Biochemist: The target is an alpha/beta hydrolase from Deferribacter, possibly one domain of it: MKSLAKTVIFSHGKEGTPDGKKIKVLSGVAKSIGWECVSLDYRGIYDPEERVEKLKSFISSIDYEHLVLVGSSMGGYVSLSVAEHFKTNGLFLLAPAIGMKNLEYKNKYIYPENTCIEIVHGLKDNIVPVDNIIFYSKRFGVTLHLLDDGHRLLSSIDYISKLFKLFLEKIDER
The starting minibinder is this: DDDDEELIRILRRFADDYRPSNGDPARARRALRRLAAALAEFGPEIEVRLRKSRDGFGPFIITLRFPRD

Modelled complex:
């Protein structure tokens, strides 16, 4: 029987790094249940659409059977945008930049069909209004996890790791 | 729409009322019951997760699952 490649790709936020605390913790979770992990380095790229092109180029260069994209803030926008162009089994989004009004973000509400999507968002987020996330999640039937936290979700990493493990296990069952 | 605005108000009021530091389990349970009652009219499955600290309840997780149209 041929072993199938299971890959998680992390996309950090505008001011983040490819090896931040959230990525390290979540990468450890994914590896513990048999997923390969890649964290792309977007430092120096501040235009979301250029980040979309970087992720698209990377996915085009690999072979995979199962793909999960994990994106934080701007990286959430990037992951959503790319999932419209590639077979993507899951999106696990951390405070994703959805419904933003500034021209930096070309598309406000991206919904890739046939993808399992879960969002984690802080009720006290002062960067991405929770209003946008509730609107999106209700409109598209997306599972939403709301926390007593801000945009960075740093006080909640242990809880987020448990949610992520359950998410990956759900994808494995499919 | 007006239902979405009401949902947001309910969730924000709960966040303001819920006090995990120096937590009182009875207070947190009452806040959760009020939240559940207020959200019942929206009809989605609502999963609430709470974590306790040694000083009381820790951060909460509210999982909302919406039916698809």
């Amino acid at each position: 029987m041929k072993s199938l490649a299971k890959t998680v790709i992390f996309s950090h936020g505008k001011e983040g790094t490819p090896d931040g605390k959230k990525i390290k913790v979540l990468s450890g979770v994914a590896k513990s249940i048999g997923w390969e992990c890649v964290s792309l380095d977007y430092r120096g790229i501040y235009d979301p659409e250029e980040r979309v092109e970087k992720l698209k180029s990377f996915i085009s260069s690999i072979d995979y059977e199962h793909l999960v994209l994990v994106g934080s803030s701007m990286g959430g926008y990037v992951s959503l945008s790319v999932a419209e162009h590639f077979k993507t089994n899951g999106l696990f989004l951390l405070a994703p930049a959805i419904g933003m009004k500034n021209l930096e973000y070309k598309n406000k509400y991206i919904y890739p069909e046939n993808t399992c999507i879960e969002i984690v968002h802080g009720l006290k987020d002062n960067i991405v209004p929770v209003d946008n996330i509730i609107f999106y999640s209700k409109r598209f039937g997306v599972t939403l996890h709301l926390l007593d936290d801000g945009h960075r979700l740093l006080s909640s990493i242990d809880y987020i790791s448990k949610l992520f493990k359950l998410f990956l296990e759900k994808i494995d069952e499919r | 729409d007006d239902d979405d605005e009401e949902l947001i108000r309910i969730l924000r009021r709960f966040a303001d009322d819920y006090r995990p530091s120096n937590g009182d389990p009875a207070r947190a349970r009452r806040a959760l019951r009020r939240l559940a009652a207020a959200l019942a009219e929206f009809g989605p499955e609502i999963e609430v997760r709470l974590r306790k600290s040694r000083d009381g309840f820790g951060p909460f997780i509210i999982t909302l699952r919406f039916p698809r149209d």
Structures and outcomes here are all computed, not measured: each verdict on binding rests on how well the interface scores in a predicted structure. The first step makes three mutations in the binder: isoleucine 8 to asparagine in helix 1, arginine 65 to isoleucine in strand 2, and phenylalanine 66 to tyrosine in the loop after it. What did the old residues touch, and what follows?

Structural biologist: Ile8 sits against the target's Asp131 and Ile134, Phe66 covers the target's Ser137 and Lys138, and Arg65 only grazes the target's Thr143. With all three changed, predicted affinity decreases sharply, so the starting design remains the working design. The model gives no dependable placement for the variant, so there are no new contacts to read. Polar Asn8 may suit nonpolar Ile134 poorly, but the three mutations can't be separated.

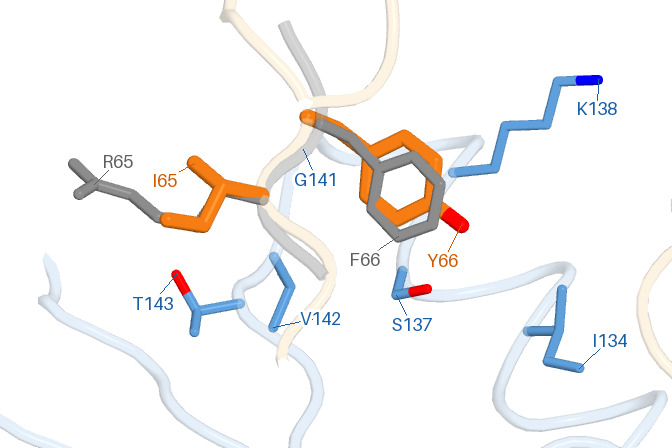
Phenylalanine 66 to tyrosine and arginine 65 to isoleucine, with old side chains in gray, new ones in orange, and the target's Ile134, Ser137, Lys138, Gly141, Val142 and Thr143 in blue. Here and below, any dashes link polar atoms that lie close in one sampled model; the text follows the consensus of the predictions, so the two can differ.

Biochemist: Next come leucine 11 to phenylalanine in helix 1, leucine 64 to tryptophan in strand 2, and arginine 68 to glutamine in the C-terminal loop.

Structural biologist: Leu11 rests on the target's Ile134 and Leu146. Leu64 touches the target's Leu144 and Leu146, and its backbone hydrogen-bonds with the backbone of Leu144. Arg68 hydrogen-bonds to the target's Tyr111. The triple variant comes out far behind in the prediction, and the working design is kept. Again the pose is too uncertain to interpret. Two much larger aromatic side chains may not fit where leucines sat, though glutamine 68 could share the blame.

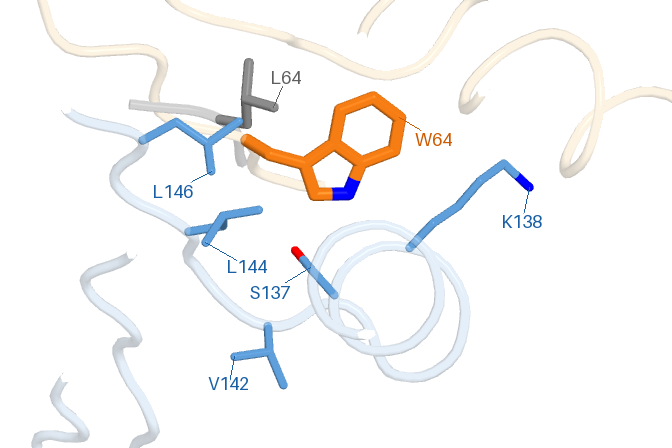
Leucine 64 to tryptophan, with the target's Ser137, Lys138, Val142, Leu144 and Leu146.

Biochemist: Now position 64 alone: leucine 64 to isoleucine. The old side chain and its backbone bond are as you just described.

Structural biologist: Predicted affinity is essentially unchanged, and the working design stays as it was. Ile64 keeps the backbone hydrogen bond with the target's Leu144, while the side-chain contacts with Leu144 and Leu146 drop out. Since the two residues are alike in size and polarity, the backbone bond may matter more here than the exact side chain.

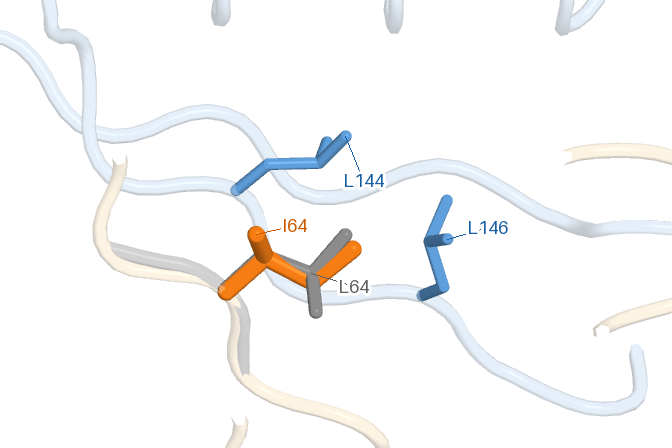
Leucine 64 to isoleucine, with the target's Leu144 and Leu146.

Biochemist: The following step is also a single mutation, proline 67 to leucine, in the loop after strand 2. Does Pro67 do much?

Structural biologist: Very little; it just brushes the target's Gly141. The prediction puts the variant level with the working design, which is retained. Leu67 finds no lasting contact of its own. Elsewhere, Phe60 loses its contact with the target's Leu147, and Arg51 is no longer close to the like-charged Lys162. A position that meets so little of the target probably has little influence.

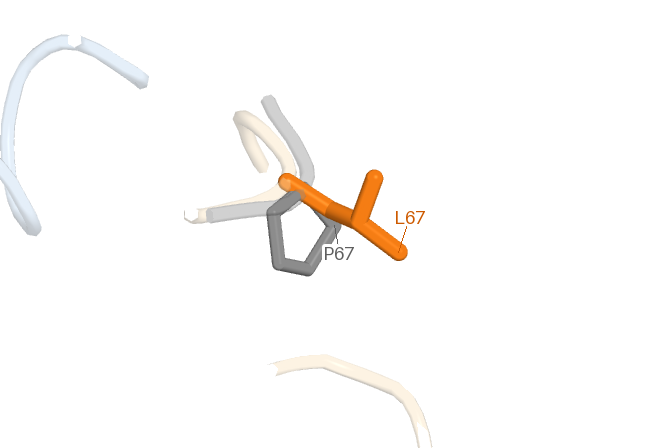
Proline 67 to leucine, with no target residue close enough to be drawn.

Biochemist: Three together next: arginine 12 to tyrosine in helix 1, phenylalanine 60 to histidine in strand 2, and arginine 68 to glutamine once more.

Structural biologist: Arg12 forms a salt bridge with the target's Asp131, Phe60 lies against the target's Leu123, Leu147 and Asp148, and Arg68 holds its hydrogen bond to Tyr111. This set is predicted to impair binding severely, and the working design doesn't change. No trustworthy pose emerges. Tyrosine can't replace arginine's positive charge opposite Asp131, which may contribute, but no single mutation can be held responsible.

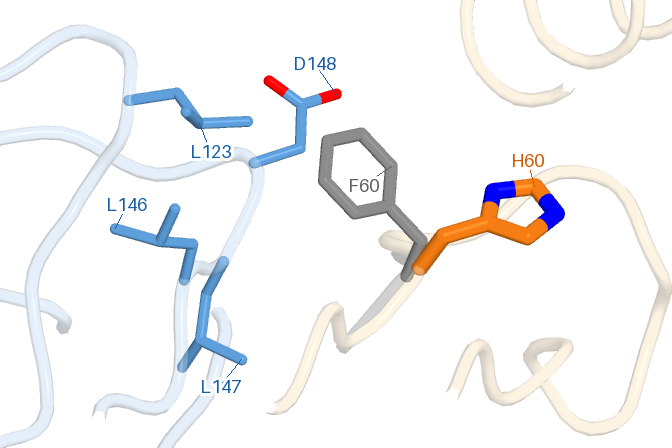
Phenylalanine 60 to histidine, with the target's Leu123, Leu146, Leu147 and Asp148.

Biochemist: This step combines aspartate 4 to valine in helix 1, arginine 19 to glutamine in a loop, and phenylalanine 60 to tyrosine.

Structural biologist: Asp4 makes a salt bridge with the target's Lys138, Arg19 has no steady contact, and Phe60 is where we left it. The trio is predicted to improve binding and becomes the working design. Val4 now touches the target's Phe135 and Lys138. Tyr60 keeps all of Phe60's contacts, and its backbone gains a hydrogen bond with the backbone of Asp148. Gln19 still touches nothing. Nonpolar valine plausibly suits Phe135 better than a charged aspartate did, though the credit is shared.

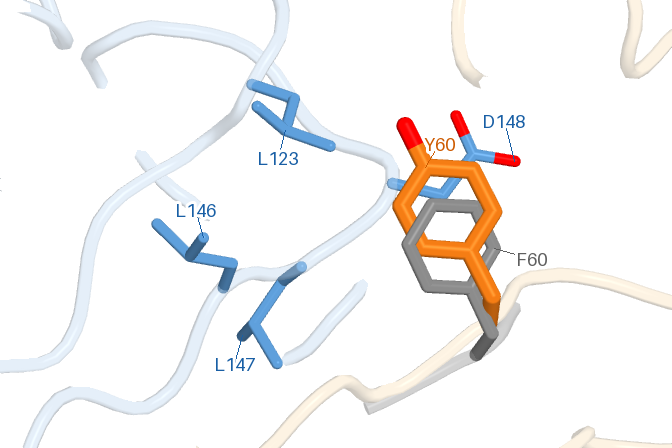
Phenylalanine 60 to tyrosine, with the target's Leu123, Leu146, Leu147 and Asp148.

Biochemist: On that new background, proline 59 to lysine, alone, in the loop just before strand 2.

Structural biologist: Pro59 merely skims the target's Asp148. With lysine there, predicted affinity increases, and this single mutation is carried forward. Lys59 makes a fuller contact with Asp148, and the binder's Ala15 regains contact with the target's Leu123, while Leu64 loses its contact with Leu144. A positive side chain beside a negative one is the likely benefit.

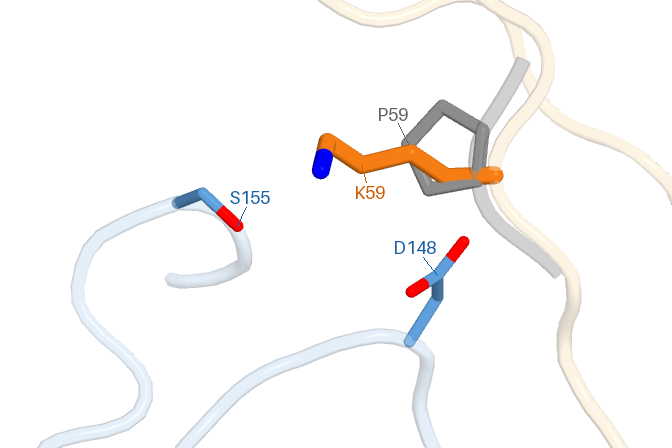
Proline 59 to lysine, with the target's Asp148 and Ser155.

Biochemist: Next, glutamate 6 to alanine and aspartate 16 to arginine, both in helix 1, plus arginine 65 to phenylalanine in strand 2.

Structural biologist: Neither Glu6 nor Asp16 touches the target steadily, and Arg65 rests on the target's Thr143. The variant comes out behind in the prediction, so the Lys59 version remains the working design. Phe65 still meets Thr143, and Ala6 and Arg16 touch nothing. The losses lie elsewhere: Val4 leaves Phe135, Leu7 leaves Ile134, and Arg51 gives up its hydrogen bond to the backbone of Ser155. The contacts don't show which mutation causes this.

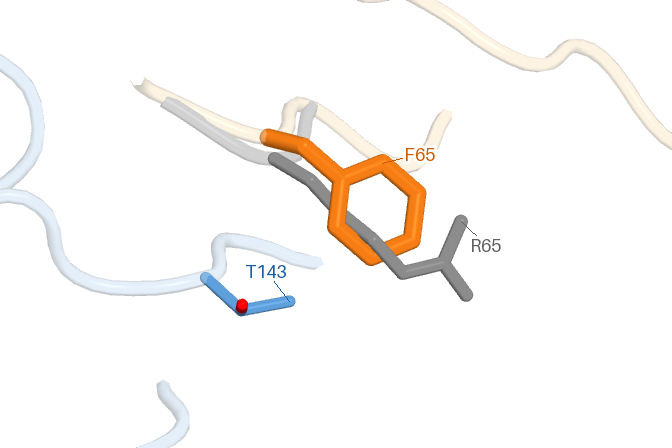
Arginine 65 to phenylalanine, with the target's Thr143.

Biochemist: Isoleucine 61 to leucine, by itself, in strand 2. What does Ile61 hold?

Structural biologist: It sits on the target's Leu147 and Tyr159. Leucine is predicted to impair binding, and the mutation is dropped. Oddly, Leu61 touches more, adding the target's His145 and Leu163. But Arg51's hydrogen bond to Ser155 disappears, as does the backbone bond between Tyr60 and Asp148. Those polar losses may outweigh the extra nonpolar contact.

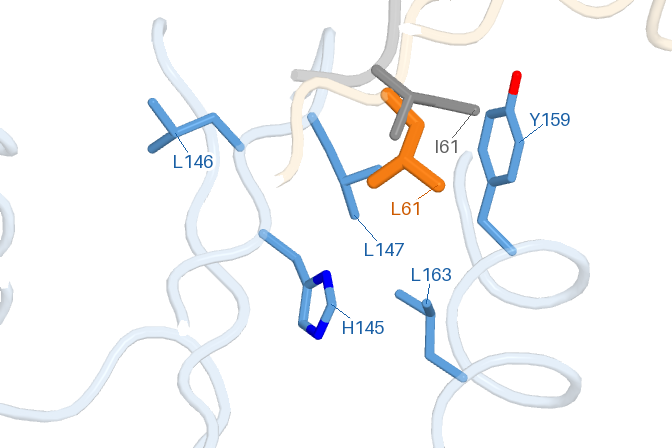
Isoleucine 61 to leucine, with the target's His145, Leu146, Leu147, Tyr159 and Leu163.

Biochemist: Then lysine 59 to tyrosine, isoleucine 61 to phenylalanine and phenylalanine 66 to serine.

Structural biologist: Lys59 lies on the target's Asp148, Ile61 on Leu147 and Tyr159, and Phe66 on Ser137, Lys138 and Gly141. Predicted affinity falls a long way, and the working design stands. The model can't place this variant reliably. Serine is far smaller than phenylalanine and could leave position 66 with little to offer, but all three changes are entangled.

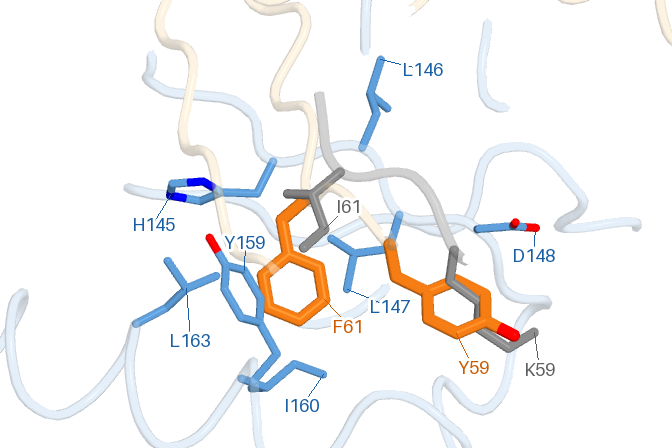
Isoleucine 61 to phenylalanine and lysine 59 to tyrosine, the variant laid onto the earlier design's pose, with the target's His145, Leu146, Leu147, Asp148, Tyr159, Ile160 and Leu163.

Biochemist: Another trio: isoleucine 8 to leucine, isoleucine 62 to tyrosine in strand 2, and phenylalanine 66 to methionine.

Structural biologist: Ile8 touches the target's Asp131 and Ile134, the backbone of Ile62 hydrogen-bonds with that of Leu146, and Phe66 has the contacts just listed. The combination ranks far behind in the prediction, leaving the working design untouched. Without a credible pose, the contacts explain nothing here. Methionine does lack phenylalanine's aromatic ring, a possible factor among three.

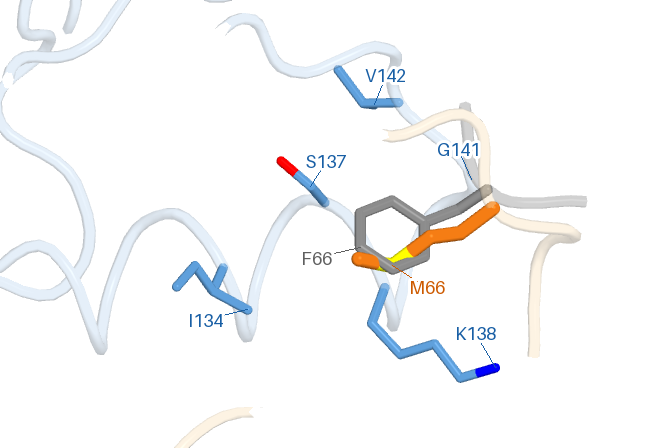
Phenylalanine 66 to methionine, with the target's Ile134, Ser137, Lys138, Gly141 and Val142.

Biochemist: Position 66 on its own, then: phenylalanine 66 to leucine.

Structural biologist: Here the old contacts with Ser137, Lys138 and Gly141 are the ones at stake. Predicted affinity decreases, and Phe66 stays. Leu66 keeps only Lys138. Nearby, Arg68 trades its hydrogen bond to the target's Tyr111 for side-chain contact with that residue and a salt bridge with Glu113. The smaller, non-aromatic side chain probably covers this patch less well.

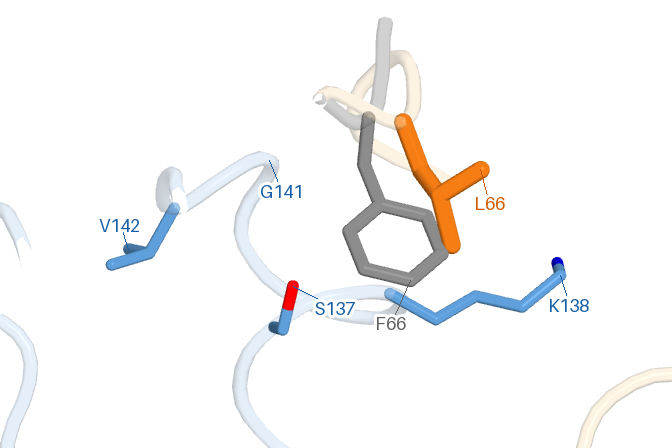
Phenylalanine 66 to leucine, with the target's Ser137, Lys138, Gly141 and Val142.

Biochemist: Arginine 68 to lysine, also alone. The charge is kept; are the contacts?

Structural biologist: Arg68 hydrogen-bonds to the target's Tyr111 and lies against Gly141. Lysine comes out behind in the prediction, so arginine is retained. Lys68 still reaches Gly141 but loses the bond to Tyr111. Positive charge alone, it seems, doesn't replace arginine here.

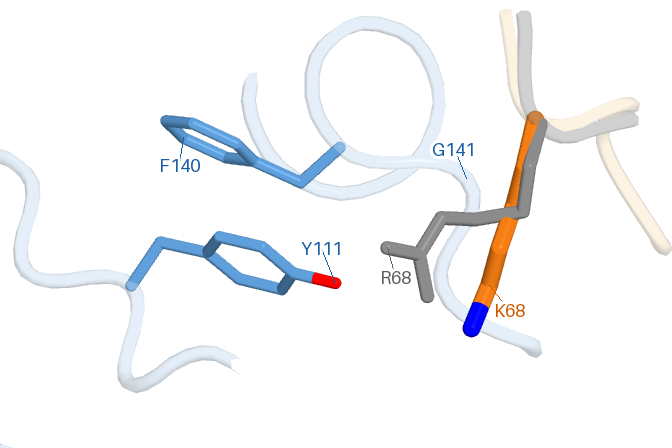
Arginine 68 to lysine, with the target's Tyr111, Phe140 and Gly141.

Biochemist: Now leucine 11 to lysine in helix 1, arginine 54 to asparagine in a loop, and tyrosine 60 to phenylalanine.

Structural biologist: Leu11 touches the target's Ile134 and Leu146, and Arg54 forms a salt bridge with Asp158. Tyr60 touches Leu123, Leu147 and Asp148, with its backbone bonded to that of Asp148. The set is predicted to weaken binding greatly, and none of it is kept. Lys11 does gain a salt bridge with Asp131, but it leaves Leu146. Asn54 loses its salt bridge, and Phe60 keeps only glancing contacts without the backbone bond. Putting a charge where leucine met nonpolar Leu146 may be one cost among several.

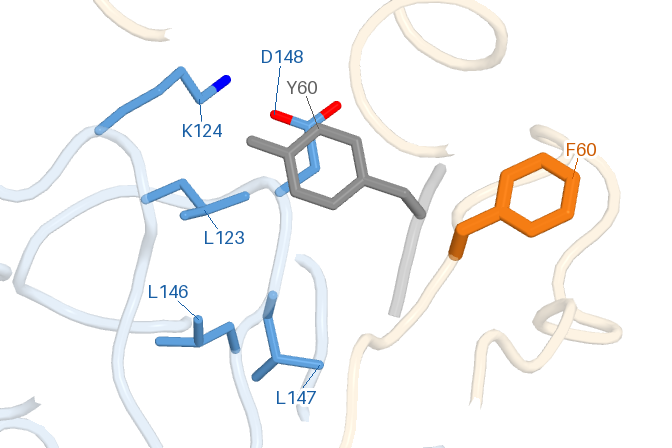
Tyrosine 60 to phenylalanine, with the target's Leu123, Lys124, Leu146, Leu147 and Asp148.

Biochemist: Valine 4 to lysine is next, as a lone mutation.

Structural biologist: Val4 sits on the target's Phe135 and Lys138. With lysine, predicted affinity drops steeply, and valine remains. Lys4 still touches Phe135 but no longer Lys138, even as Lys59 gains a hydrogen bond to Ser155. Two positive charges close together probably repel.

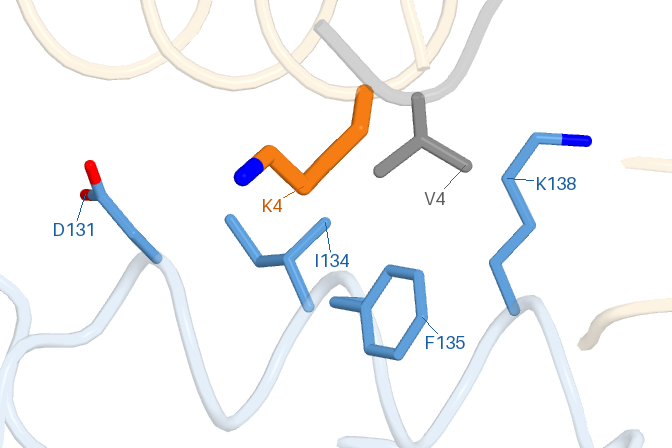
Valine 4 to lysine, with the target's Asp131, Ile134, Phe135 and Lys138.

Biochemist: Three again: arginine 51 to leucine in a loop, isoleucine 61 to valine, and arginine 68 to proline.

Structural biologist: Arg51 hydrogen-bonds to the backbone of the target's Ser155 and to Ser156, and lies on Tyr159. Ile61 and Arg68 are as before. The variant is predicted to bind less well, and the working design holds. Leu51 keeps Tyr159 but neither hydrogen bond, Pro68 has no steady contact, and Val61 retains both of Ile61's. Losing two polar side chains is the likelier cause.

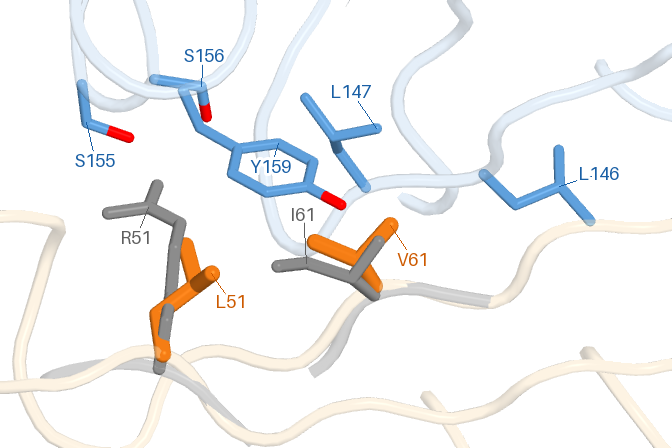
Isoleucine 61 to valine and arginine 51 to leucine, with the target's Leu146, Leu147, Ser155, Ser156 and Tyr159.

Biochemist: And leucine 7 to methionine, isoleucine 8 to valine, and isoleucine 61 to valine together?

Structural biologist: Leu7 touches the target's Ile134, Ile8 touches Asp131 and Ile134, and Ile61 touches Leu147 and Tyr159. This trio comes out ahead in the prediction and replaces the working design. Met7 and Val61 keep the old contacts, while Val8 keeps only Asp131. Around them, Asp1 reaches Phe135, Val4 moves from Lys138 to Ile134, and Leu11 adds Leu123. These nonpolar gains along helix 1 may help, but the three mutations share the credit.

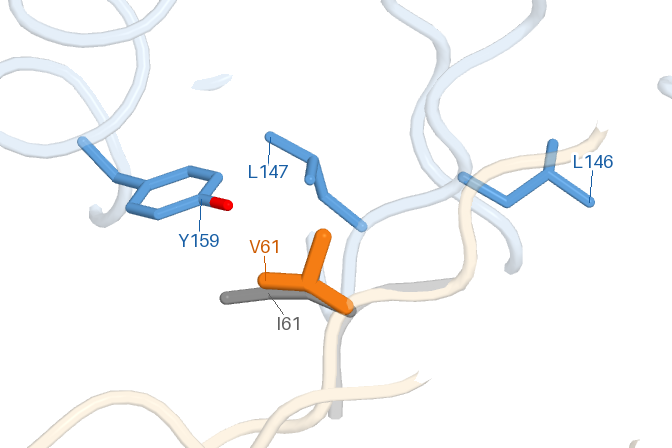
Isoleucine 61 to valine, with the target's Leu146, Leu147 and Tyr159.

Biochemist: That was the last step. Which design is the overall best?

Structural biologist: The one just made, predicted to bind far better than the start: DDDVEEMVRILRRFADDYQPSNGDPARARRALRRLAAALAEFGPEIEVRLRKSRDGFGKYVITLRFPRD

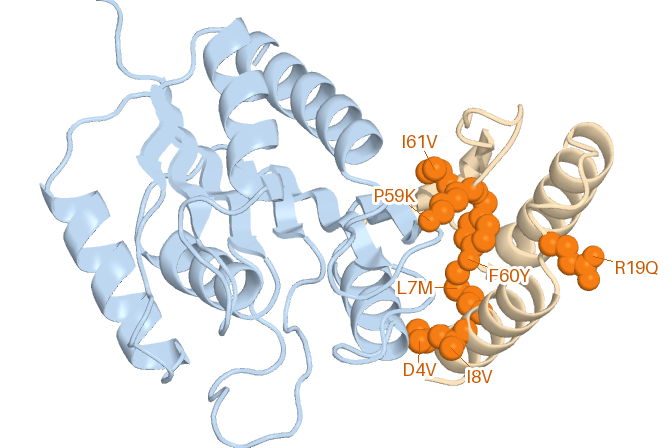
The whole final complex, with the target in pale blue, the binder in pale orange, and the side chains that differ from the start as orange spheres.

Biochemist: So what does this target want from a binder?

Structural biologist: The predictions favor a nonpolar face on helix 1. Positions 4, 7 and 11 meet the target's Ile134, Phe135, Leu123 and Leu146, and valine, methionine and leucine serve there. Lysine at 4, beside Lys138, is the clearest thing to avoid. Position 8 accepts isoleucine or valine. Arg12 is worth keeping for its salt bridge with Asp131, though its replacement was only tried in company.

Biochemist: And strand 2 with its flanking loops?

Structural biologist: Lysine at 59, next to Asp148, is favored on its own evidence. Tyrosine at 60 appears in the best design, but always alongside other changes. Position 61 suits isoleucine or valine, and leucine alone does worse. Position 64 takes leucine or isoleucine, with the backbone pairing to Leu144 preserved. Position 66 wants phenylalanine, since leucine alone is worse and tyrosine, serine and methionine all sat in failing sets. Arginine at 51 offers hydrogen bonds near Ser155. Arginine at 68 beats lysine, although the final model shows no steady contact for it, so its role is less certain. Avoid trading these polar anchors for nonpolar residues, and don't assume that more contact means better predicted binding: leucine 61 touched more and still fell behind.